The binder covers a largely helical patch of its target, edged by a short strand and a few loops. The target is gamma-interferon-inducible lysosomal thiol reductase (isoform X2) from the melanogaster subgroup of fruit flies, and the binder is a nanobody. All structures and binding changes here are computed, not measured.

Target sequence: MNMRGVSSRNLSHNIFAVDGSCDIWALLVSKSQLHDRAASKVVVTVYYEALCPDSKYFLAKQLLPTFKIAKSIMEVKLAPYGKAKTKQYNGKITFDCQHGPTECQANIYHACAAEMIEDPLLRLEVATCMIMDNRLPEEAMYKCAKQFNFDVTIIQNCFESNRGVDLLKVIGEATHLLRPPVTFIPTITIDGSQGRQESILKDLFSEICKAAGDSEEVKDVCQN

Starting nanobody: QVQLQESGGGLVQAGGSLRLSCAASGTIYSIYRMGWYRQAPGKEREFVATINRRGNPYYADSVKGRFTISRDNAKNTVYLQMNSLKPEDTAVYYCAVFGIDAGGGFGILTYWGQGTQVTVSS

The two are predicted to dock like this:
Amino acid sequence: MNMRGVSSRNLSHNIFAVDGSCDIWALLVSKSQLHDRAASKVVVTVYYEALCPDSKYFLAKQLLPTFKIAKSIMEVKLAPYGKAKTKQYNGKITFDCQHGPTECQANIYHACAAEMIEDPLLRLEVATCMIMDNRLPEEAMYKCAKQFNFDVTIIQNCFESNRGVDLLKVIGEATHLLRPPVTFIPTITIDGSQGRQESILKDLFSEICKAAGDSEEVKDVCQN
Amino acid sequence: QVQLQESGGGLVQAGGSLRLSCAASGTIYSIYRMGWYRQAPGKEREFVATINRRGNPYYADSVKGRFTISRDNAKNTVYLQMNSLKPEDTAVYYCAVFGIDAGGGFGILTYWGQGTQVTVSS
Repeated sequence: MNMRGVSSRNLSHNIFAVDGSCDIWALLVSKSQLHDRAASKVVVTVYYEALCPDSKYFLAKQLLPTFKIAKSIMEVKLAPYGKAKTKQYNGKITFDCQHGPTECQANIYHACAAEMIEDPLLRLEVATCMIMDNRLPEEAMYKCAKQFNFDVTIIQNCFESNRGVDLLKVIGEATHLLRPPVTFIPTITIDGSQGRQESILKDLFSEICKAAGDSEEVKDVCQN
Repeated sequence: QVQLQESGGGLVQAGGSLRLSCAASGTIYSIYRMGWYRQAPGKEREFVATINRRGNPYYADSVKGRFTISRDNAKNTVYLQMNSLKPEDTAVYYCAVFGIDAGGGFGILTYWGQGTQVTVSS
């Protein structure tokens, strides 16, 4: 076993959903880079902003198409936050987003969709649908959840409760832990490593296949 | 802060109608959504209807076609016209108002009413 990390695959379990602890999230991300080899998937984390044109392009043209053909060998984690700032005063949490309050609203809808939609393909389809036009974030969420037959109230309740704000705060904390620090949006990690961003942004499928190893399943997906 | 005054609940026979209202007063930020939720005994609170800042309504499947949500922007009041009422509609109905505070950073502000009882008898 490679000594560098606990497999990030452990982070896909319900541990984050149960108590929402920031310490547990940060600890589990760290430990998931350590490995045990049962059913290893390459973990792709996308750090993005809901009103960023480059984030929109990556989700629509690289991430979703790649996931549709490679979902058996990869996981996707969505981190909408980017270069936002989190402020806390008298227990009240607020955000300052790079593209204004509309982006904050859209980022929280994306965070809620990523948390509340359990099916990984459906989750990515809804997020990709929403990012195509987030100028009216609530309308984008309603349209996209309905298009994929997901209950809009599940996402809306998350958005309107403390949960939506807490999710975005936790995503921001995870974004700030990245080394090197995020300077461009989107920033993508593969198994926790930023690697060569230009190569990832141009051909995610190739980079997933390079990271995935040589199992029979990987050969079936990558050598078609 | 924001205070919500609900009215219009009561007892009605199946097939009847009620009209709920909820008036919001106090310091009101940018309201982006107003809505109605309900809670029957022993059940979790569930969504009924909502109306956004552009006036577009959205309904739970169980009430679609029977309930109509509307708003009066001048009075900061949301209404729920409930027609063709069924015993399954018996619940405490809660008004909710959702605002965006963007003055010193983006925040979401949520306000709930105290609830009004709707009872539909067979």

Residues are numbered sequentially along each chain, not by an antibody scheme. Replacements are always in the binder, and each trial is compared with the current lead, initially the starting nanobody.

## Trial 1

Q: The starting nanobody has no reliable pose, so the contacts of its CDR3 residue F106 are unknown. Would it bind better or worse after F106Y?

A: Worse, the model predicts. The variant has no reliable pose either, so contacts cannot explain why.

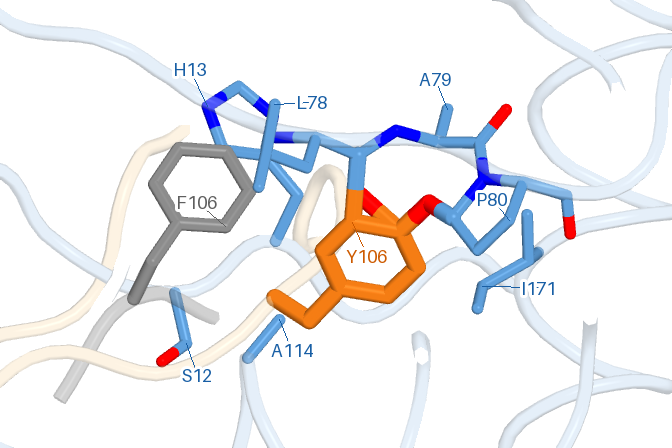
F106Y near target H13, L78 and P80, with the old binder overlaid on the new pose (old side chain gray, new orange, target residues blue). The close-ups each come from a single predicted structure, whose polar contacts are dashed; the description keeps to bonds found in a majority of the models.

## Trial 2

Q: Does G107S+I108R+T110R, at three CDR3 positions with no established contacts, weaken binding?

A: No, it is predicted to strengthen it, and this becomes the current lead. A defined pose appears: binder R108 hydrogen-bonds to the backbone of target F159, E160 and S161 and rests against V165. S107 grazes target K92 to T94, and R110 brushes target E160. Arginine suits exposed backbone carbonyls, though no replacement can be credited alone.

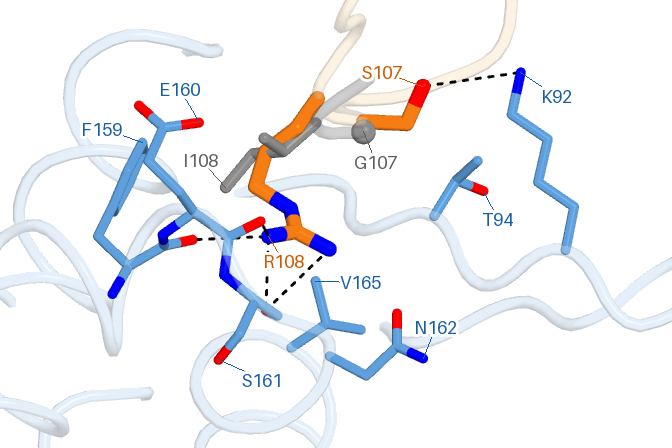
I108R and G107S with target K92, T94, F159 to N162 and V165.

## Trial 3

Q: Binder F106 now nestles among target F95, P101, C104, Q105 and I108, and shares a backbone hydrogen bond with F95. If F106A went in, would the complex be more or less stable?

A: Much less stable, by prediction, with no dependable pose. Alanine probably leaves this mostly nonpolar pocket unfilled.

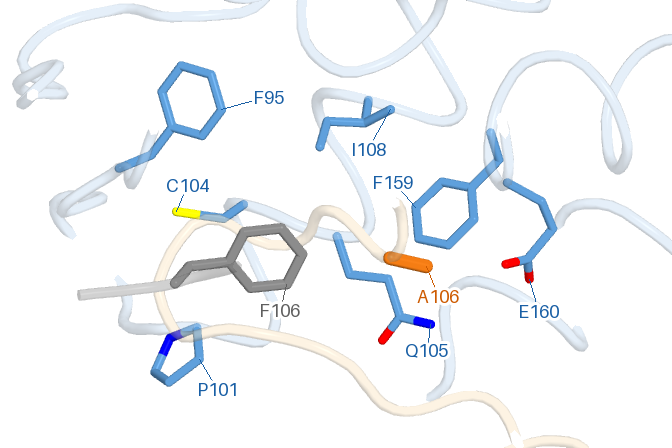
F106A overlaid on the earlier pose, with target F95, P101, C104 and I108.

## Trial 4

Q: Binder R53 in CDR2 grazes target L136, G104 skims target K87 and T94, and F106 fills its pocket. Does R53Y+G104E+F106D bring a gain in affinity?

A: No, predicted affinity falls sharply and the pose becomes uncertain. Burying aspartate in the pocket is plausibly costly, but the other replacements may contribute.

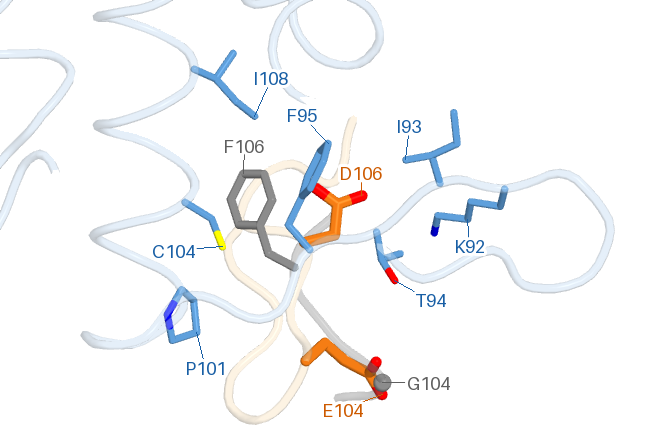
F106D and G104E with target K92 to F95, P101 and I108.

## Trial 5

Q: Binder A102 lies against target P101, F106 occupies the pocket, and R110 brushes target E160. With A102P+F106Y+R110P, is binding tightened or loosened?

A: Greatly loosened, by the look of the model, which finds no firm pose. Two prolines could distort CDR3, but their effect is entangled with the tyrosine's.

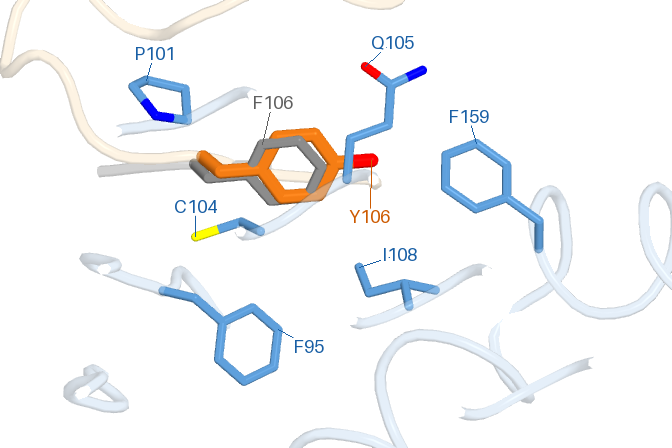
F106Y with target F95, P101, C104 and I108.

## Trial 6

Q: Binder Y58 in CDR2 leans on target Y142 and V152, S107 grazes the target strand, and R108 bonds to the backbone around target E160. Does binding get worse or better with Y58N+S107E+R108F?

A: Worse, the calculation suggests, and the pose is unresolved. Phenylalanine cannot supply arginine's side-chain hydrogen bonds, and asparagine offers less packing surface than tyrosine; either could matter.

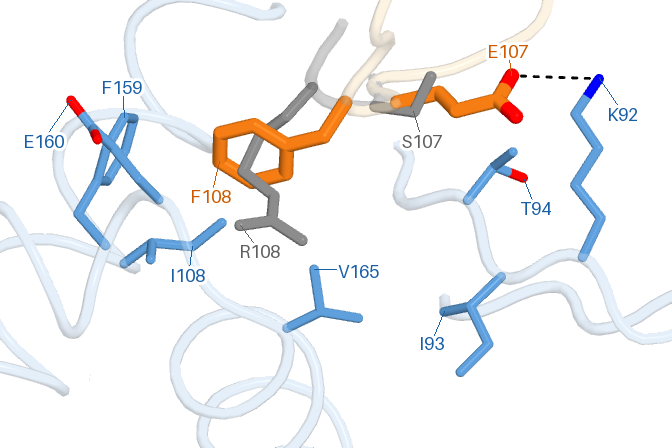
R108F and S107E with target K92 to T94, F159, E160 and V165.

## Trial 7

Q: In CDR3, F98 rests on target E160, while G105 skims target T94 to D96. Would the nanobody bind better or worse after F98R+G105L?

A: Far worse, as modelled, with no trustworthy pose. Although arginine could pair with E160, leucine may crowd the strand. The two effects cannot be separated.

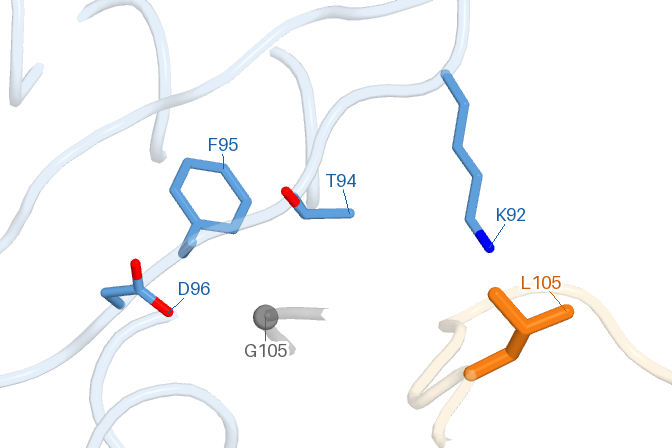
G105L overlaid on the earlier pose, with target K92 and T94 to D96.

## Trial 8

Q: In CDR2, N52 lightly touches target E138 and E139, and N56 has no steady partner. Does N52S+N56R weaken binding?

A: No, predicted binding strengthens, and both replacements join the current lead. S52 hydrogen-bonds to target E139, while R56 forms a salt bridge with it and lies against target Y142. Binder R53 and R54 gain backbone hydrogen bonds to E139, and Y29 reaches target P101, although R33 and Y58 leave Y142. The pair probably helps by surrounding the acidic E139 with complementary groups.

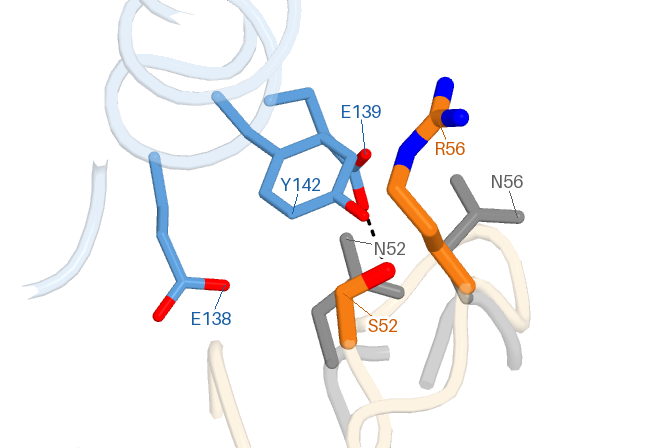
N56R and N52S with target E138, E139 and Y142.

## Trial 9

Q: Binder A102 meets target P101, G105 skims the strand, and F106 fills the pocket. If A102M+G105T+F106Y went in, would the complex be more or less stable?

A: Far less stable in the model, with no settled pose. All three add bulk, suggesting crowding.

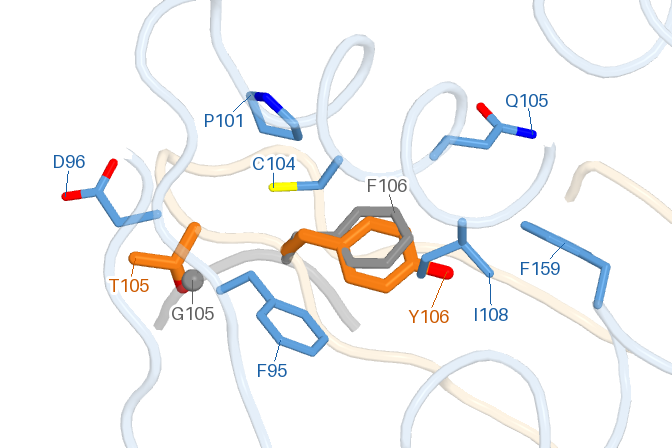
F106Y and G105T with target F95, D96, P101 and I108.

## Trial 10

Q: Binder G105 and F106 both meet target F95. Does G105T+F106Y alone raise affinity?

A: No, computed affinity drops steeply and the pose is again uncertain. The loss evidently does not require A102M.

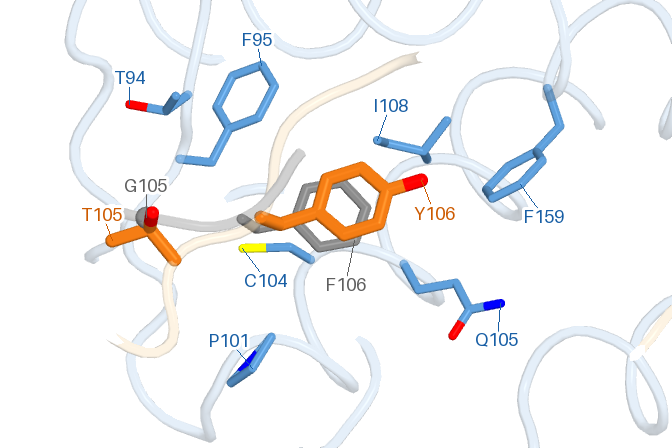
F106Y and G105T with target T94, F95, P101 and I108.

## Trial 11

Q: Binder A102 sits against target P101. With only A102M, is binding tightened or loosened?

A: Much loosened, by prediction, and no clear pose remains. A spot that suits alanine's methyl group probably lacks room for methionine.

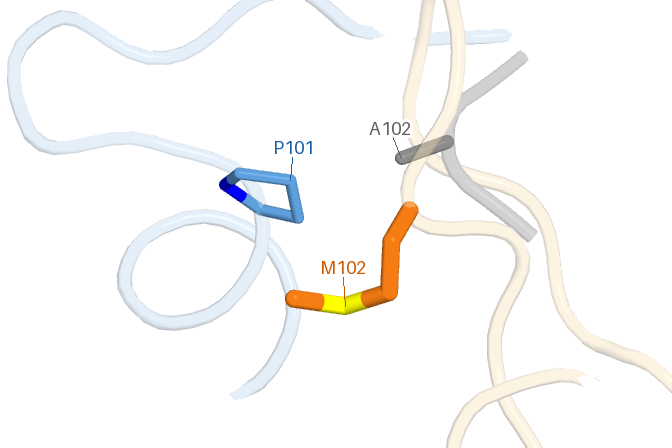
A102M beside target P101.

## Trial 12

Q: Binder F106 is lodged between target F95, P101 and their neighbors. Does binding get worse or better with F106Y alone in the current lead?

A: Much worse, the model indicates, with no reliable pose. The added hydroxyl may not fit, or may be buried without a partner. This replacement could by itself account for the losses in trials 5, 9 and 10.

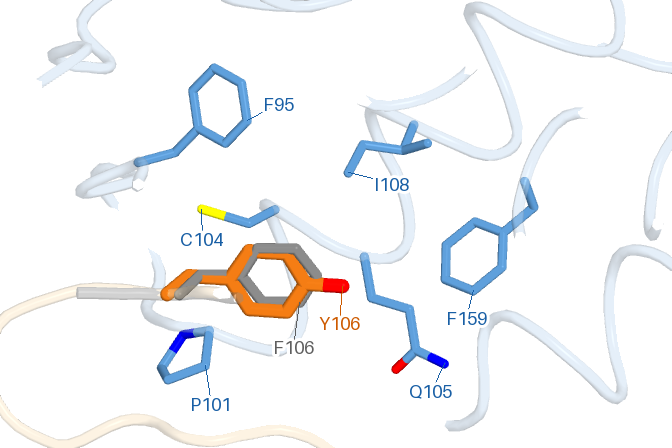
F106Y with target F95, P101, Q105 and I108.

## Trial 13

Q: R33 in CDR1 makes a salt bridge with target E138, and F106 holds the pocket. Would the nanobody bind better or worse after R33S+F106Y?

A: Far worse, as computed, without a defined pose. Serine cannot make that bridge, but F106Y obscures its cost.

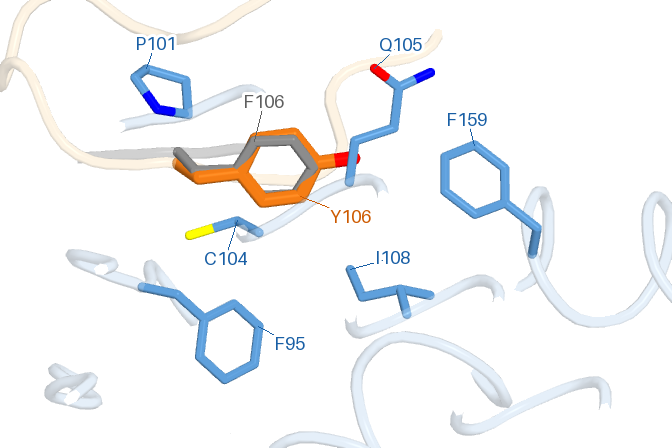
F106Y with target F95, C104, I108 and F159.

## Trial 14

Q: In CDR3, I100 presses on target Q105, and R110 now has a salt bridge and a backbone hydrogen bond to target E160. Does I100Y+R110Q weaken binding?

A: Yes, it is predicted to, though a pose persists. Y100 only grazes target P101, T102 and Q105, and Q110 keeps the hydrogen bond without the salt bridge. Binder R33 gains a bridge to E160 and Y58 regains target Y142, but Y29, Y32 and R53 lose contacts. Looser packing and the lost charge may both count.

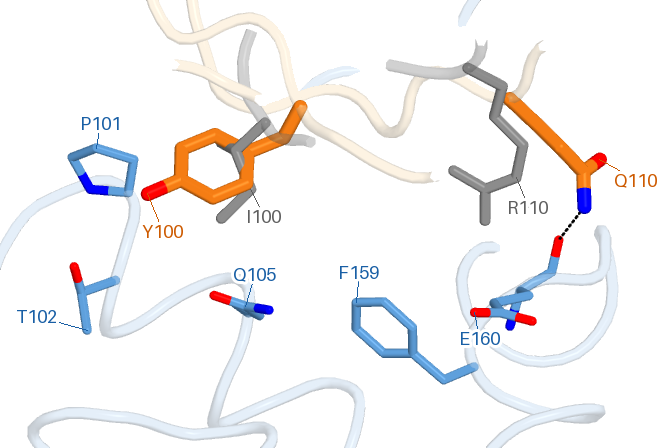
I100Y and R110Q with target P101, T102, Q105 and E160.

## Trial 15

Q: Binder F98 brushes target E160, A102 meets target P101, and G105 skims the strand. If F98L+A102M+G105T went in, would the complex be more or less stable?

A: Much less stable, by prediction, with the pose unresolved. A102M alone causes a large loss, so this says little about the other two.

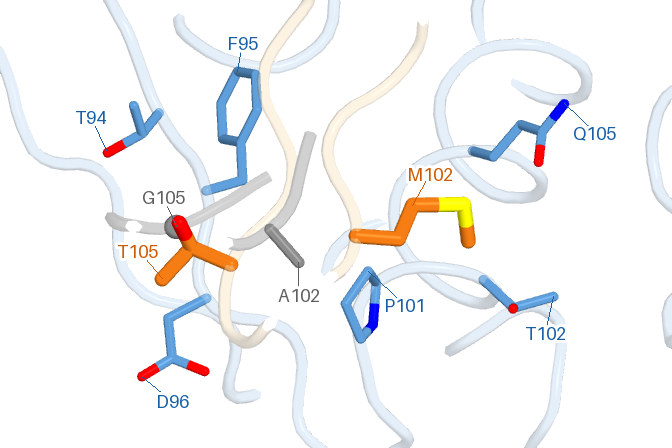
G105T and A102M with target T94 to D96, P101 and Q105.

## Trial 16

Q: Binder S52 hydrogen-bonds to target E139. Is S52Y a gain-of-affinity replacement?

A: Yes, predicted affinity improves greatly, making this the current lead. Y52 gives up that bond but packs against target E138, Y142 and Q156, and hydrogen-bonds to Q156. Binder R33 switches its salt bridge from target E138 to E160, and R53 takes over E138. Binder Y32 gains packing against E160, while G104 loses a backbone bond to target T94. The ring likely fills space between helices that serine leaves empty.

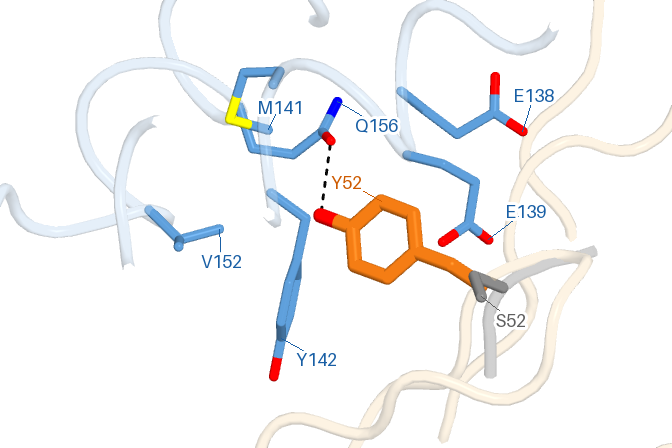
S52Y with target E138, E139, Y142 and Q156.

## Trial 17

Q: Binder S30 in CDR1 has no steady contact, R33 touches target Q156 and pairs with E160, and F106 remains in its pocket. With S30N+R33S+F106Y, is binding tightened or loosened?

A: Greatly loosened, judging by the model, with no dependable pose. F106Y is the likely cause, perhaps compounded by losing the R33 salt bridge.

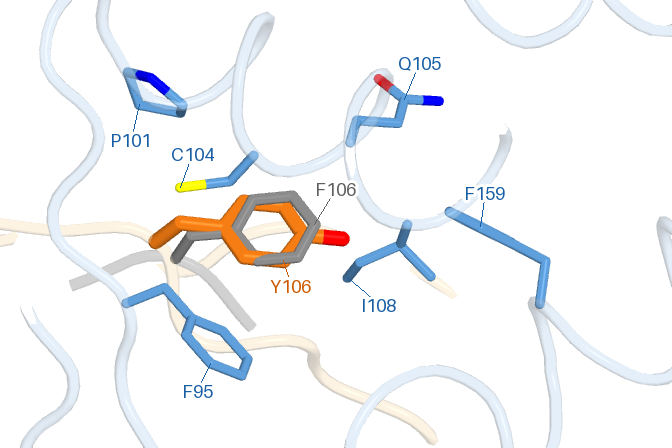
F106Y with target F95, P101, C104 and F159.

## What the predictions favor

The best design comes from trial 16 and carries N52Y+N56R+G107S+I108R+T110R. It has a confidently modelled interface and is predicted to bind far better than the start.

Final nanobody: QVQLQESGGGLVQAGGSLRLSCAASGTIYSIYRMGWYRQAPGKEREFVATIYRRGRPYYADSVKGRFTISRDNAKNTVYLQMNSLKPEDTAVYYCAVFGIDAGGGFSRLRYWGQGTQVTVSS

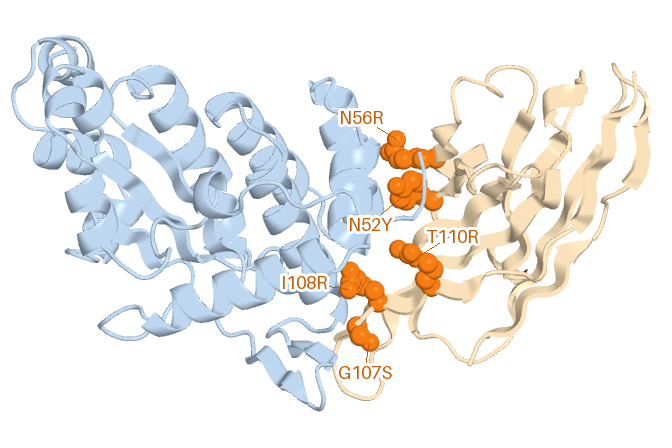
The final complex, with the target pale blue, the binder pale orange and side chains differing from the start as orange spheres.

At the target pocket around F95 and P101, the predictions favor phenylalanine at binder position 106 and a small alanine at 102. Between target E138, Y142 and Q156, they favor tyrosine at binder 52, which both packs and hydrogen-bonds.

Target E138, E139 and E160 pair with binder arginines at 53, 56 and 33, respectively, and arginines at 108 and 110 reach the target backbone around E160. Support for these arginines comes from contacts and combined replacements only.

Avoid alanine or tyrosine at binder 106 and methionine at 102. Aspartate at 106, larger residues at 105 and prolines in CDR3 also accompany predicted losses, but none is tested alone.